Scientist: This site on IspD, the 2-C-methyl-D-erythritol 4-phosphate cytidylyltransferase of Wigglesworthia glossinidia brevipalpis, mixes hydrophobic side chains with lysines and polar loops. How does an antibody Fv cover the greasy parts while satisfying the polar groups beside them?

The target sequence is: MINHPEIIVIFPAAGIGKRMGYKYPKQYIKIKNKTILEHSISLFIDKIYVKKILIAINKKDYWFNKLSILKNKKINIVIGGKSRTESVISALKFVSKVDWVLVHDAVRPCLHKNDLNKLLKVINISPFGAILAAPIYDTVKKSYGNFISHTIKRNKLWRALTPQLFNLKILINCLKIITSKGEIITDESSALEKCGYKLNLVHGRSDNIKITYPEDLNFANFFINNIKE

The starting Fv is: VH: QVQLVQSGAEVKKPGSSVKVSCKASGGTFSDYAMHWVRQAPGQGLEWIGYIIPIWGTAEYNQKFKDKATITADESTNTAYMELSSLRSEDTAVYYCAREGYESEGYLFDYWGQGTLVTVSS VL: DIQMTQSPSTLSASVGDRVTITCSASSSISDMHWYQQKPGKAPKLLIYAASSLESGVPARFSGSGSGTEFTLTISSLQPDDFATYYCQQYNSYPYTFGQGTKVEVK

The two are predicted to dock like this:
Amino acid sequence: MINHPEIIVIFPAAGIGKRMGYKYPKQYIKIKNKTILEHSISLFIDKIYVKKILIAINKKDYWFNKLSILKNKKINIVIGGKSRTESVISALKFVSKVDWVLVHDAVRPCLHKNDLNKLLKVINISPFGAILAAPIYDTVKKSYGNFISHTIKRNKLWRALTPQLFNLKILINCLKIITSKGEIITDESSALEKCGYKLNLVHGRSDNIKITYPEDLNFANFFINNIKE
Amino acid sequence: QVQLVQSGAEVKKPGSSVKVSCKASGGTFSDYAMHWVRQAPGQGLEWIGYIIPIWGTAEYNQKFKDKATITADESTNTAYMELSSLRSEDTAVYYCAREGYESEGYLFDYWGQGTLVTVSS
Amino acid sequence: DIQMTQSPSTLSASVGDRVTITCSASSSISDMHWYQQKPGKAPKLLIYAASSLESGVPARFSGSGSGTEFTLTISSLQPDDFATYYCQQYNSYPYTFGQGTKVEVK
């Protein structure tokens, strides 16, 4: 009988990455001879407590089959949906016999081990889950059209990062409720929030960037070097 | 370069206890399982159990469940194994070993130098 | 518990000899390793997953087998290879080792 937590990790990776200007999805762009996707997965592969890794890919994904990481027995593919939420729901259909899931962006290749470890410790103190987050340093403005409406007070505001850690049964139930109401969410933690669950904030590093625009590749290249050392 | 350094040899009387330490350096400590293996004089290797330091949870070979207590201290990157109610049959070299992963399997990729525990008189 | 049984217990050999050590599992396994141990030293991983060489291990070492029968071969024994060799199953708890095979000078 195993007494430690067992975890399944979900990577929603069905997006096309139109803002990067490439003909192929941004998660397949290479940095240091590995794809961004492979860098984003790498921290989870060799952990005894990670039972399975589920990657939700696009129906028309022609690039994943070329990755050497596919040979790893922990890696499993599911077909994602048109949205992040649909892709996570598709992956959750194949999750069983664990109490905890992590959801991690396929384009966050700069995660530090210490941040992951801090997030995972929440299992000891919370039945619900937690997210990595970083403080907002810039002044935040709300707009109406092309004009400033007002400044939002930024103290106690955080940028949501991934991985995000969830109790499996609670996540499944909250996503069912949210989708039945037709609500649009941008991350999985908001589904739990809307269902009234208290999630922990775990202070993560600001260099855990999501690759969104071409200039982010230069930052990721720099940050990946610092992690590996 | 992961390195595991264990505490020094111990001589103990029957019925007493001993706590062996294993300090890790050169890599992360908290997210890898640390195992303990013993080797009695002239004998083979015997697996005792392991700990995952993140949660402090230990797993034991049933043979050692009432003999050994495995713990970890993340602040010092040190794993410990305490043996209780020592008998002469507990005389052995005790190794710590870090669990690694290659291809599709787990293995012991780094070992401590061993700690001789002698139980006599 | 899965019992691992090695054969022979002791083997006398000369430099240059081909050495073969066998390991039998009491039930079918898919995950097993070979270790080398010299007196007063910790075991050292040689072969993982039955047949894959650990980094830095000389090519004269090879492993084969599946199911319940596994073999470690040293194609041309060198002076550094006189040691005790252990097989280990990593298939299920409790992890178990063979009793060892001592390779000694003839």
């Amino acid at each position: 009988m195993i007494n430690h937590p067992e975890i399944i990790v979900i990577f929603p990776a069905a997006g096309i990455g139109k803002r990067m200007g490439y003909k192929y999805p941004k998660q397949y762009i290479k940095i240091k001879n590995k794809t961004i996707l492979e860098h984003s997965i790498s921290l989870f592969i060799d952990k005894i407590y990670v039972k399975k890794i589920l990657i939700a890919i696009n129906k028309k994904d022609y690039w994943f089959n070329k990755l050497s990481i596919l040979k790893n027995k922990k890696i499993n593919i599911v077909i994602g949906g048109k949205s992040r939420t649909e892709s996570v729901i598709s992956a959750l259909k194949f999750v069983s016999k664990v109490d905890w899931v992590l959801v991690h962006d396929a384009v966050r290749p700069c995660l530090h081990k210490n941040d992951l470890n801090k997030l995972l410790k929440v299992i000891n103190i919370s039945p619900f889950g937690a997210i990595l987050a970083a403080p907002i340093y810039d002044t935040v403005k709300k707009s109406y059209g092309n004009f400033i409406s007002h400044t939002i007070k930024r103290n106690k505001l955080w940028r949501a990062l991934t991985p995000q850690l969830f109790n499996l049964k609670i996540l499944i139930n909250c996503l069912k409720i949210i989708t039945s109401k037709g609500e649009i969410i941008t991350d999985e933690s908001s589904a739990l929030e809307k269902c009234g669950y208290k999630l922990n904030l775990v202070h993560g590093r600001s260099d855990n960037i999501k690759i969104t625009y071409p200039e982010d590749l230069n930052f990721a290249n720099f940050f990946i070097n610092n992690i590996k050392e | 370069q992961v390195q595991l350094v264990q505490s020094g040899a111990e001589v103990k009387k029957p019925g007493s206890s001993v706590k062996v330490s294993c300090k890790a350096s050169g890599g992360t400590f908290s997210d890898y399982a640390m195992h303990w293996v013993r080797q009695a004089p002239g004998q083979g290797l015997e697996w005792i159990g392991y700990i995952i330091p993140i949660w402090g949870t230990a797993e034991y070979n049933q043979k050692f469940k009432d003999k050994a207590t495995i713990t970890a201290d993340e602040s010092t990157n040190t794993a410990y194994m305490e043996l209780s109610s020592l008998r002469s049959e507990d005389t052995a070299v005790y190794y710590c070993a870090r669990e690694g992963y290659e291809s599709e399997g787990y293995l012991f990729d780094y070992w401590g130098q061993g700690t001789l525990v002698t139980v006599s008189s | 518990d899965i019992q691992m049984t090695q054969s022979p217990s002791t083997l006398s050999a000369s430099v240059g000899d081909r050495v073969t050590i066998t390991c039998s599992a009491s039930s079918s396994i898919s995950d097993m390793h070979w270790y080398q141990q010299k007196p007063g030293k910790a075991p050292k991983l040689l072969i993982y997953a039955a047949s894959s060489l650990e980094s830095g291990v000389p090519a004269r070492f090879s492993g084969s087998g599946s199911g319940t029968e596994f073999t470690l071969t040293i194609s041309s024994l060198q002076p550094d290879d006189f040691a005790t060799y252990y097989c280990q199953q990593y298939n299920s708890y409790p992890y178990t080792f063979g009793q060892g095979t001592k390779v000694e000078v003839k």

Colleague: The structures and effects I describe are computed predictions, and real binding may differ. Numbering runs sequentially along each chain. Initially, heavy-chain CDR-H2 lies against the target's N-terminus and the helix around Leu120, while CDR-H3 meets the target loops around Ile48 and Lys73.

Scientist: The first candidate has phenylalanine in place of heavy-chain Trp55 and arginine in place of heavy-chain Gly100. How would you characterise the impact on the bound state?

Colleague: It is predicted to be stabilised, so this becomes the baseline. Phe55 keeps the tryptophan's contacts with target Pro5, Tyr49 and Leu120 and adds His4, giving up Ile7, Ile123 and a hydrogen bond to the Leu120 backbone. A smaller ring apparently suffices on this largely hydrophobic patch. Arg100 only grazes target Asp46 and Ile48, while heavy-chain Tyr101 gains a backbone hydrogen bond with Asp46. Neither mutation can take sole credit.

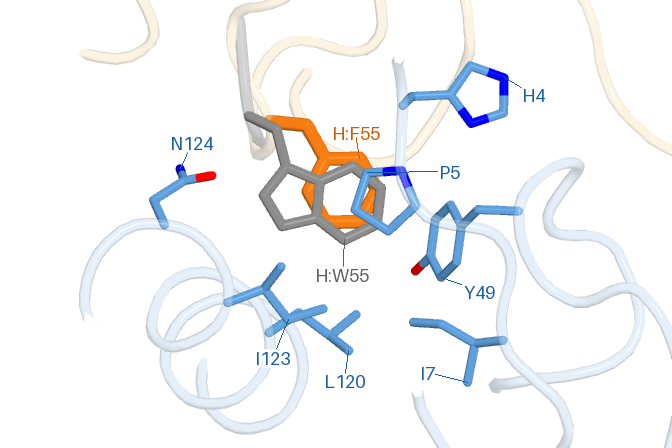
Phenylalanine (orange) in place of heavy-chain Trp55 (gray), with target residues in blue, including Pro5, Tyr49 and Leu120. Dashes in these pictures mark polar contacts in a single prediction; the description keeps to bonds found in a majority of the models.

Scientist: Any binding benefit from glycine in place of heavy-chain Ser103?

Colleague: None. It's a large predicted liability, and the baseline stays. Ser103 shares a backbone hydrogen bond with target Lys73, whereas the glycine variant cannot be placed reliably. Glycine could make that same bond, so perhaps its flexibility unsettles this particular version of the loop.

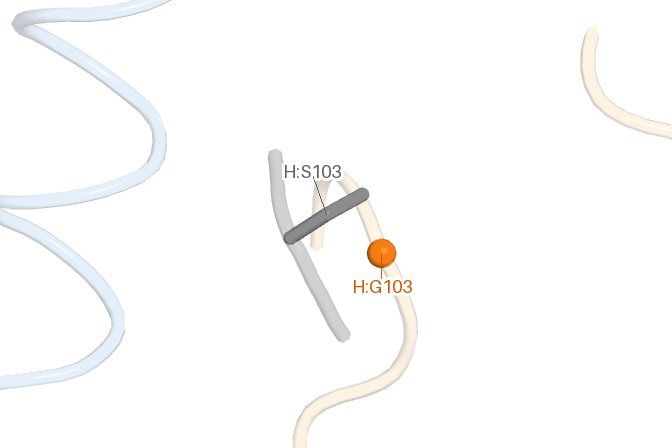
Glycine in place of heavy-chain Ser103, with the old binder overlaid on the new pose and no target residue near enough to draw.

Scientist: With leucine in place of heavy-chain Ile54 and isoleucine in place of heavy-chain Thr57, does the antibody hold on as well as before?

Colleague: Yes, about as well in the prediction, so neither is kept. Leu54 touches the same target residues as isoleucine: Tyr49, Asn117, Leu120 and Lys121. Ile57 rests against target Asn3 and His4, which threonine only brushes, but the backbone bond between heavy-chain Tyr101 and target Asp46 disappears.

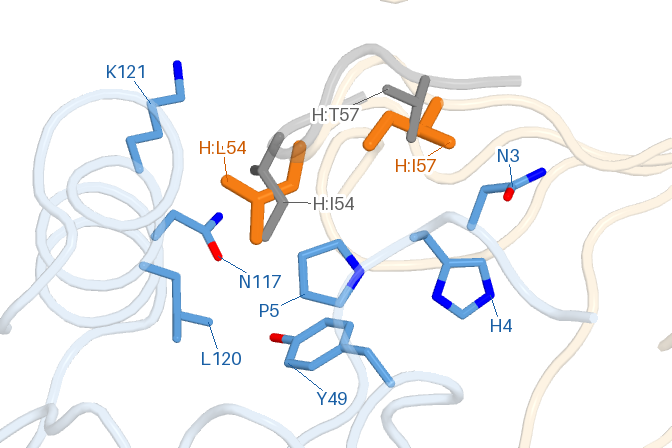
Leucine and isoleucine in place of heavy-chain Ile54 and Thr57, with target Asn3, His4, Tyr49 and Leu120.

Scientist: What does isoleucine in place of heavy-chain Ala33 do to the bound state?

Colleague: It is predicted to be greatly destabilised, so alanine stays. This small CDR-H1 residue sits against target Ile48, and with isoleucine no dependable binding arrangement emerges. I infer that there is too little room for a branched side chain.

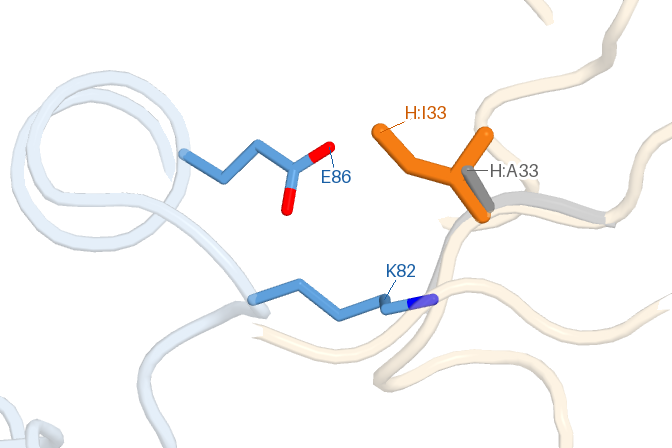
Isoleucine in place of heavy-chain Ala33, with the old binder overlaid on the new pose and target Lys82 and Glu86 shown.

Scientist: Any benefit from isoleucine in place of heavy-chain Thr57, with glycine back in place of heavy-chain Arg100?

Colleague: No predicted benefit, no harm, and no change of baseline. Ile57 again meets target Asn3 and His4, while position 100 loses its faint contacts. Heavy-chain Tyr101 gains a hydrogen bond to target Asn72 but loses its backbone bond with Asp46, so gains and losses may cancel.

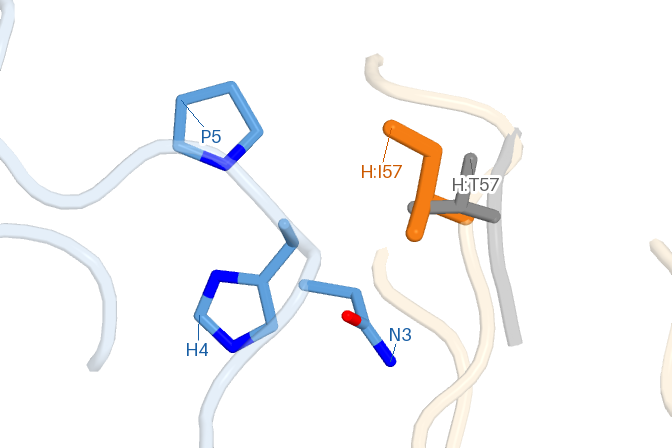
Isoleucine in place of heavy-chain Thr57, with target Asn3, His4 and Pro5.

Scientist: Does the candidate with serine in place of heavy-chain Glu104 and histidine in place of light-chain Tyr90 still hold on as well?

Colleague: Yes, and even better, as modelled. Both enter the baseline. Glu104 simply lies against target Lys73, whereas serine also hydrogen-bonds to its backbone, a job suited to a short polar side chain. Heavy-chain Tyr101 picks up target Ile45 and Asn72, although the backbone bonds from heavy-chain Tyr101 and Ser103 are lost. Neither residue at light-chain position 90, in CDR-L3, makes lasting target contact, but an indirect contribution remains possible.

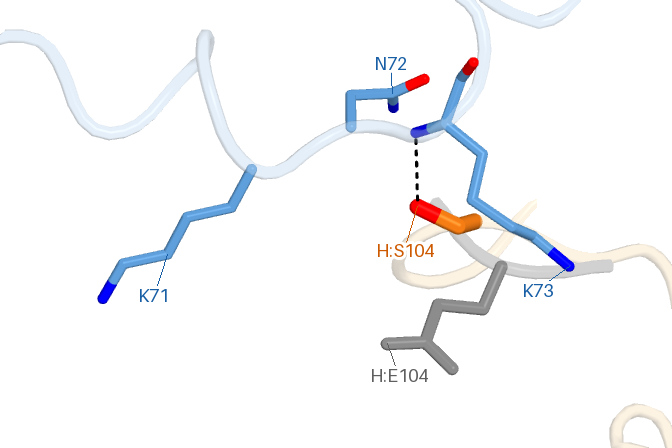
Serine in place of heavy-chain Glu104, with target Lys71, Asn72 and Lys73.

Scientist: How does the bound state respond to glutamine in place of heavy-chain Glu99 and glutamate in place of heavy-chain Gly105?

Colleague: Its predicted stability is essentially unaltered, so the baseline stands. Position 99 skims target Ile48 either way. Glu105 forms a salt bridge with target Lys73 where glycine has no regular contact, but heavy-chain Tyr106 loses its hydrogen bonds to the target backbone at Lys47 and Ile48, possibly offsetting that.

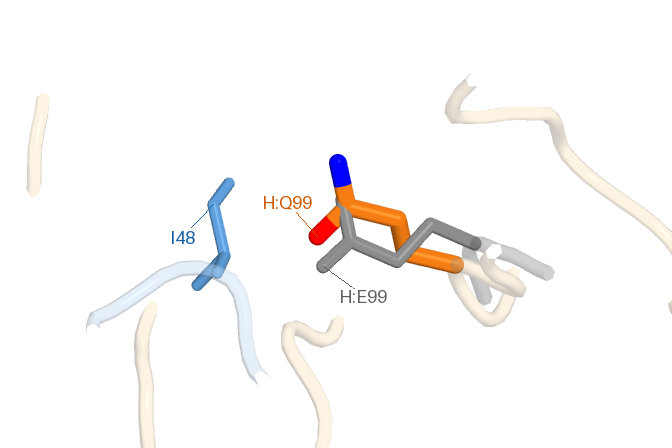
Glutamine in place of heavy-chain Glu99, with target Ile48.

Scientist: Any binding benefit from leucine in place of heavy-chain Ile54 together with glutamine in place of heavy-chain Glu99?

Colleague: None is predicted. It's probably a liability, and is set aside. Both positions keep their contacts, but heavy-chain Ser104 and Tyr106 lose their hydrogen bonds to the target backbone. Perhaps Glu99 helps position CDR-H3.

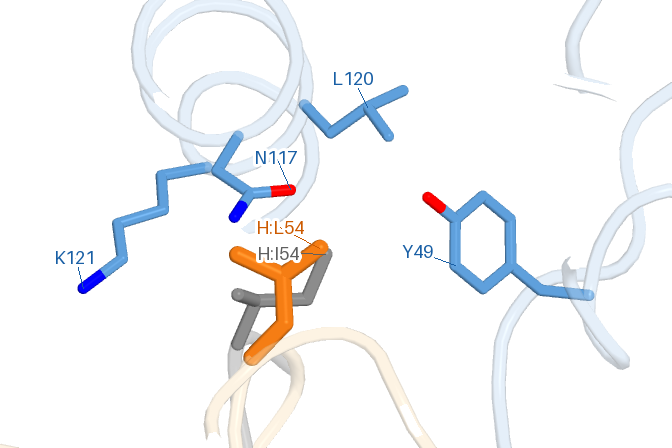
Leucine in place of heavy-chain Ile54, with target Tyr49, Asn117, Leu120 and Lys121.

Scientist: With serine in place of heavy-chain Arg100, is the target held as well as before?

Colleague: No, it is predicted to be held less well, so arginine stays. Arg100 has no persistent target contact in this baseline, and serine merely grazes target Ile48. However, heavy-chain Tyr32 loses its packing and hydrogen bond with target Asp46, suggesting an indirect effect in this setting.

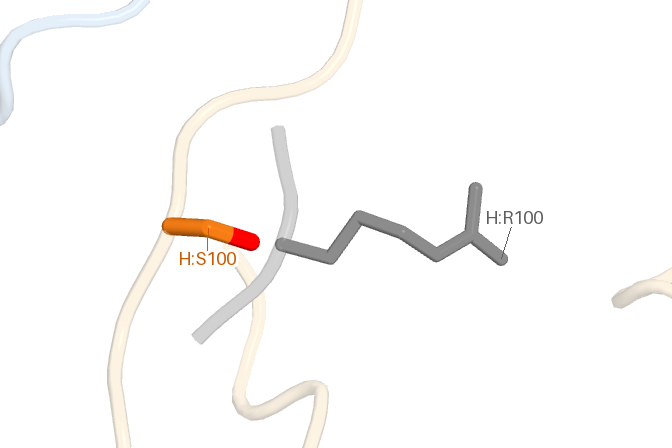
Serine in place of heavy-chain Arg100, with no target residue near enough to draw.

Scientist: How would you characterise the impact of leucine in place of heavy-chain Ile54 on its own?

Colleague: The modelled bound state is slightly stabilised, and Leu54 joins the baseline. It still touches target Tyr49, Asn117, Leu120 and Lys121, so the contacts don't explain the gain. Its different branching may fit the helix surface a little better.

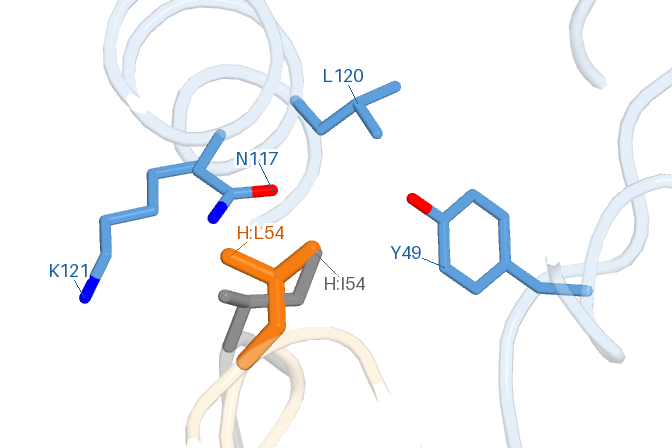
Leucine in place of heavy-chain Ile54, beside target Tyr49, Asn117, Leu120 and Lys121.

Scientist: Any benefit from a heavy chain with isoleucine in place of Thr57, serine in place of Arg100 and glycine in place of Ser103?

Colleague: Neither benefit nor harm is predicted, and the baseline stays. Position 57 keeps its partners and position 100 remains unengaged. Gly103 gains a backbone hydrogen bond to target Asn72, while heavy-chain Tyr106 loses its bonds to the target backbone. The mutations at 100 and 103 each hurt alone in earlier baselines, so context seems to matter. Here Ser103 already lacks its bond to target Lys73, perhaps leaving less to disturb.

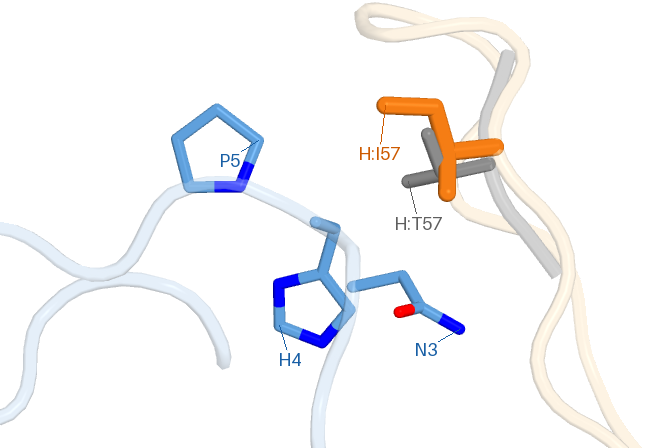
Isoleucine in place of heavy-chain Thr57, beside target Asn3, His4 and Pro5.

Scientist: Does the antibody hold on as well with isoleucine in place of heavy-chain Thr57 and glutamine in place of heavy-chain Glu99?

Colleague: No, its expected hold is weaker, and neither is kept. Ile57 retains threonine's contacts and Gln99 leans more fully on target Ile48. Yet hydrogen bonds vanish between heavy-chain Tyr32, Ser104 and Tyr106 and target Lys113, Lys73 and Lys47, respectively. Tyr106 loses bonding to the target backbone in each Gln99 candidate, which suggests a supporting role for glutamate without isolating it.

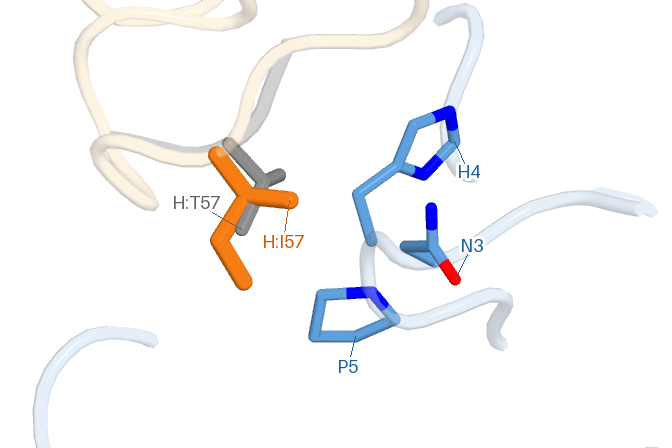
Isoleucine in place of heavy-chain Thr57, near target Asn3, His4 and Pro5.

Scientist: What happens to the bound state with isoleucine in place of heavy-chain Thr57 and glutamate in place of heavy-chain Gly105?

Colleague: Its computed stability is about the same, so the baseline holds. Ile57 adds no partners, Glu105 again pairs with target Lys73, and heavy-chain Tyr106 gains contacts with target Asp46 and Lys74. The contacts don't explain the lack of gain, though removing water from charged groups can cost as much as a salt bridge returns.

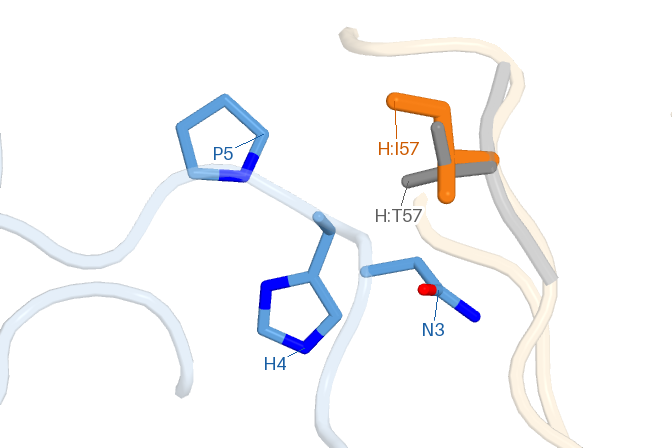
Isoleucine in place of heavy-chain Thr57, shown with target Asn3, His4 and Pro5.

Scientist: Any benefit from threonine in place of heavy-chain Gly105, again with isoleucine in place of heavy-chain Thr57?

Colleague: No benefit and no harm are expected, so neither carries forward. Thr105, like glycine, finds no lasting target partner, and Ile57 stays against target Asn3 and His4. Heavy-chain Ala33 regains target Ile48, while heavy-chain Tyr32 loses its hydrogen bond to target Lys113.

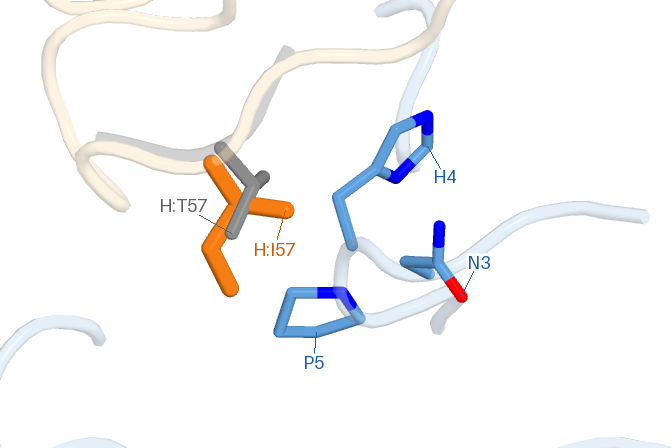
Isoleucine in place of heavy-chain Thr57, alongside target Asn3, His4 and Pro5.

Scientist: With arginine in place of heavy-chain Tyr101 and histidine in place of heavy-chain Tyr106, does it still hold on as well?

Colleague: No, far less well by prediction, so both tyrosines stay. Tyr101 lies against target Ile45, Asp46, Asn72 and Lys74, hydrogen-bonding to Asn72. Tyr106 covers target Ile48 and bonds to Lys74 and the backbone of Lys47 and Ile48. The variant has no trustworthy placement. Arginine may be repelled by the lysines, and histidine may lack the reach, but their effects can't be separated.

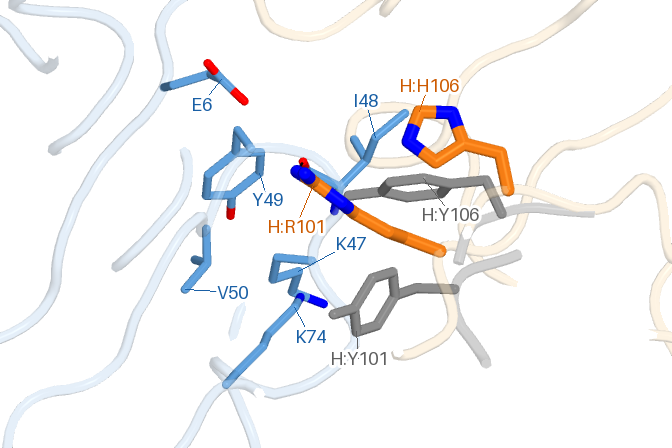
Arginine and histidine in place of heavy-chain Tyr101 and Tyr106, with the old binder overlaid on the new pose near target Lys47, Ile48, Tyr49 and Lys74.

Scientist: Which design comes out best overall?

Colleague: The one with heavy-chain Leu54, Phe55, Arg100 and Ser104 and light-chain His90. It is predicted to bind far better than the start, with moderate confidence in its interface.

Its sequence is: VH: QVQLVQSGAEVKKPGSSVKVSCKASGGTFSDYAMHWVRQAPGQGLEWIGYIIPLFGTAEYNQKFKDKATITADESTNTAYMELSSLRSEDTAVYYCARERYESSGYLFDYWGQGTLVTVSS VL: DIQMTQSPSTLSASVGDRVTITCSASSSISDMHWYQQKPGKAPKLLIYAASSLESGVPARFSGSGSGTEFTLTISSLQPDDFATYYCQQHNSYPYTFGQGTKVEVK

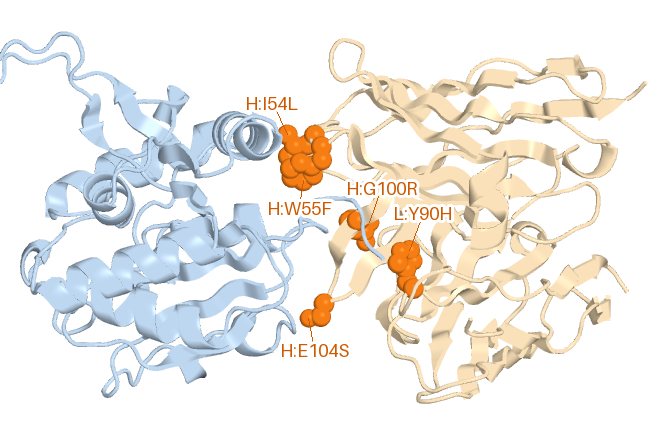
The final complex, with the target pale blue, the binder pale orange and the side chains that differ from the start as orange spheres.

Scientist: So what does this target want from a binder?

Colleague: The predictions favour an interface carried mostly by the heavy chain. Hydrophobic Leu54 and Phe55 cover target Tyr49 and Leu120, while heavy-chain Tyr50 and Glu59 hydrogen-bond to the target's N-terminal stretch. In CDR-H3, they favour tyrosines at 101 and 106 for combined packing and hydrogen bonding, and a small polar residue at 104 for the target's Lys73 backbone, though Ser104, like Phe55, is only assessed as part of a pair. Heavy-chain Tyr32 bonds to target Asp46, and heavy-chain Asp31 and Glu74 pair with target Lys47 and Lys121.

Within the heavy chain, they argue against bulk at 33, against replacing Tyr101 and Tyr106 together and, more tentatively, against glutamine at 99. Serine at 100 and glycine at 103 are risky, depending on their surroundings. Isoleucine at 57 and an added salt bridge from 105 bring no predicted gain in these combinations, so judge each new contact alongside what happens to the rest of the interface.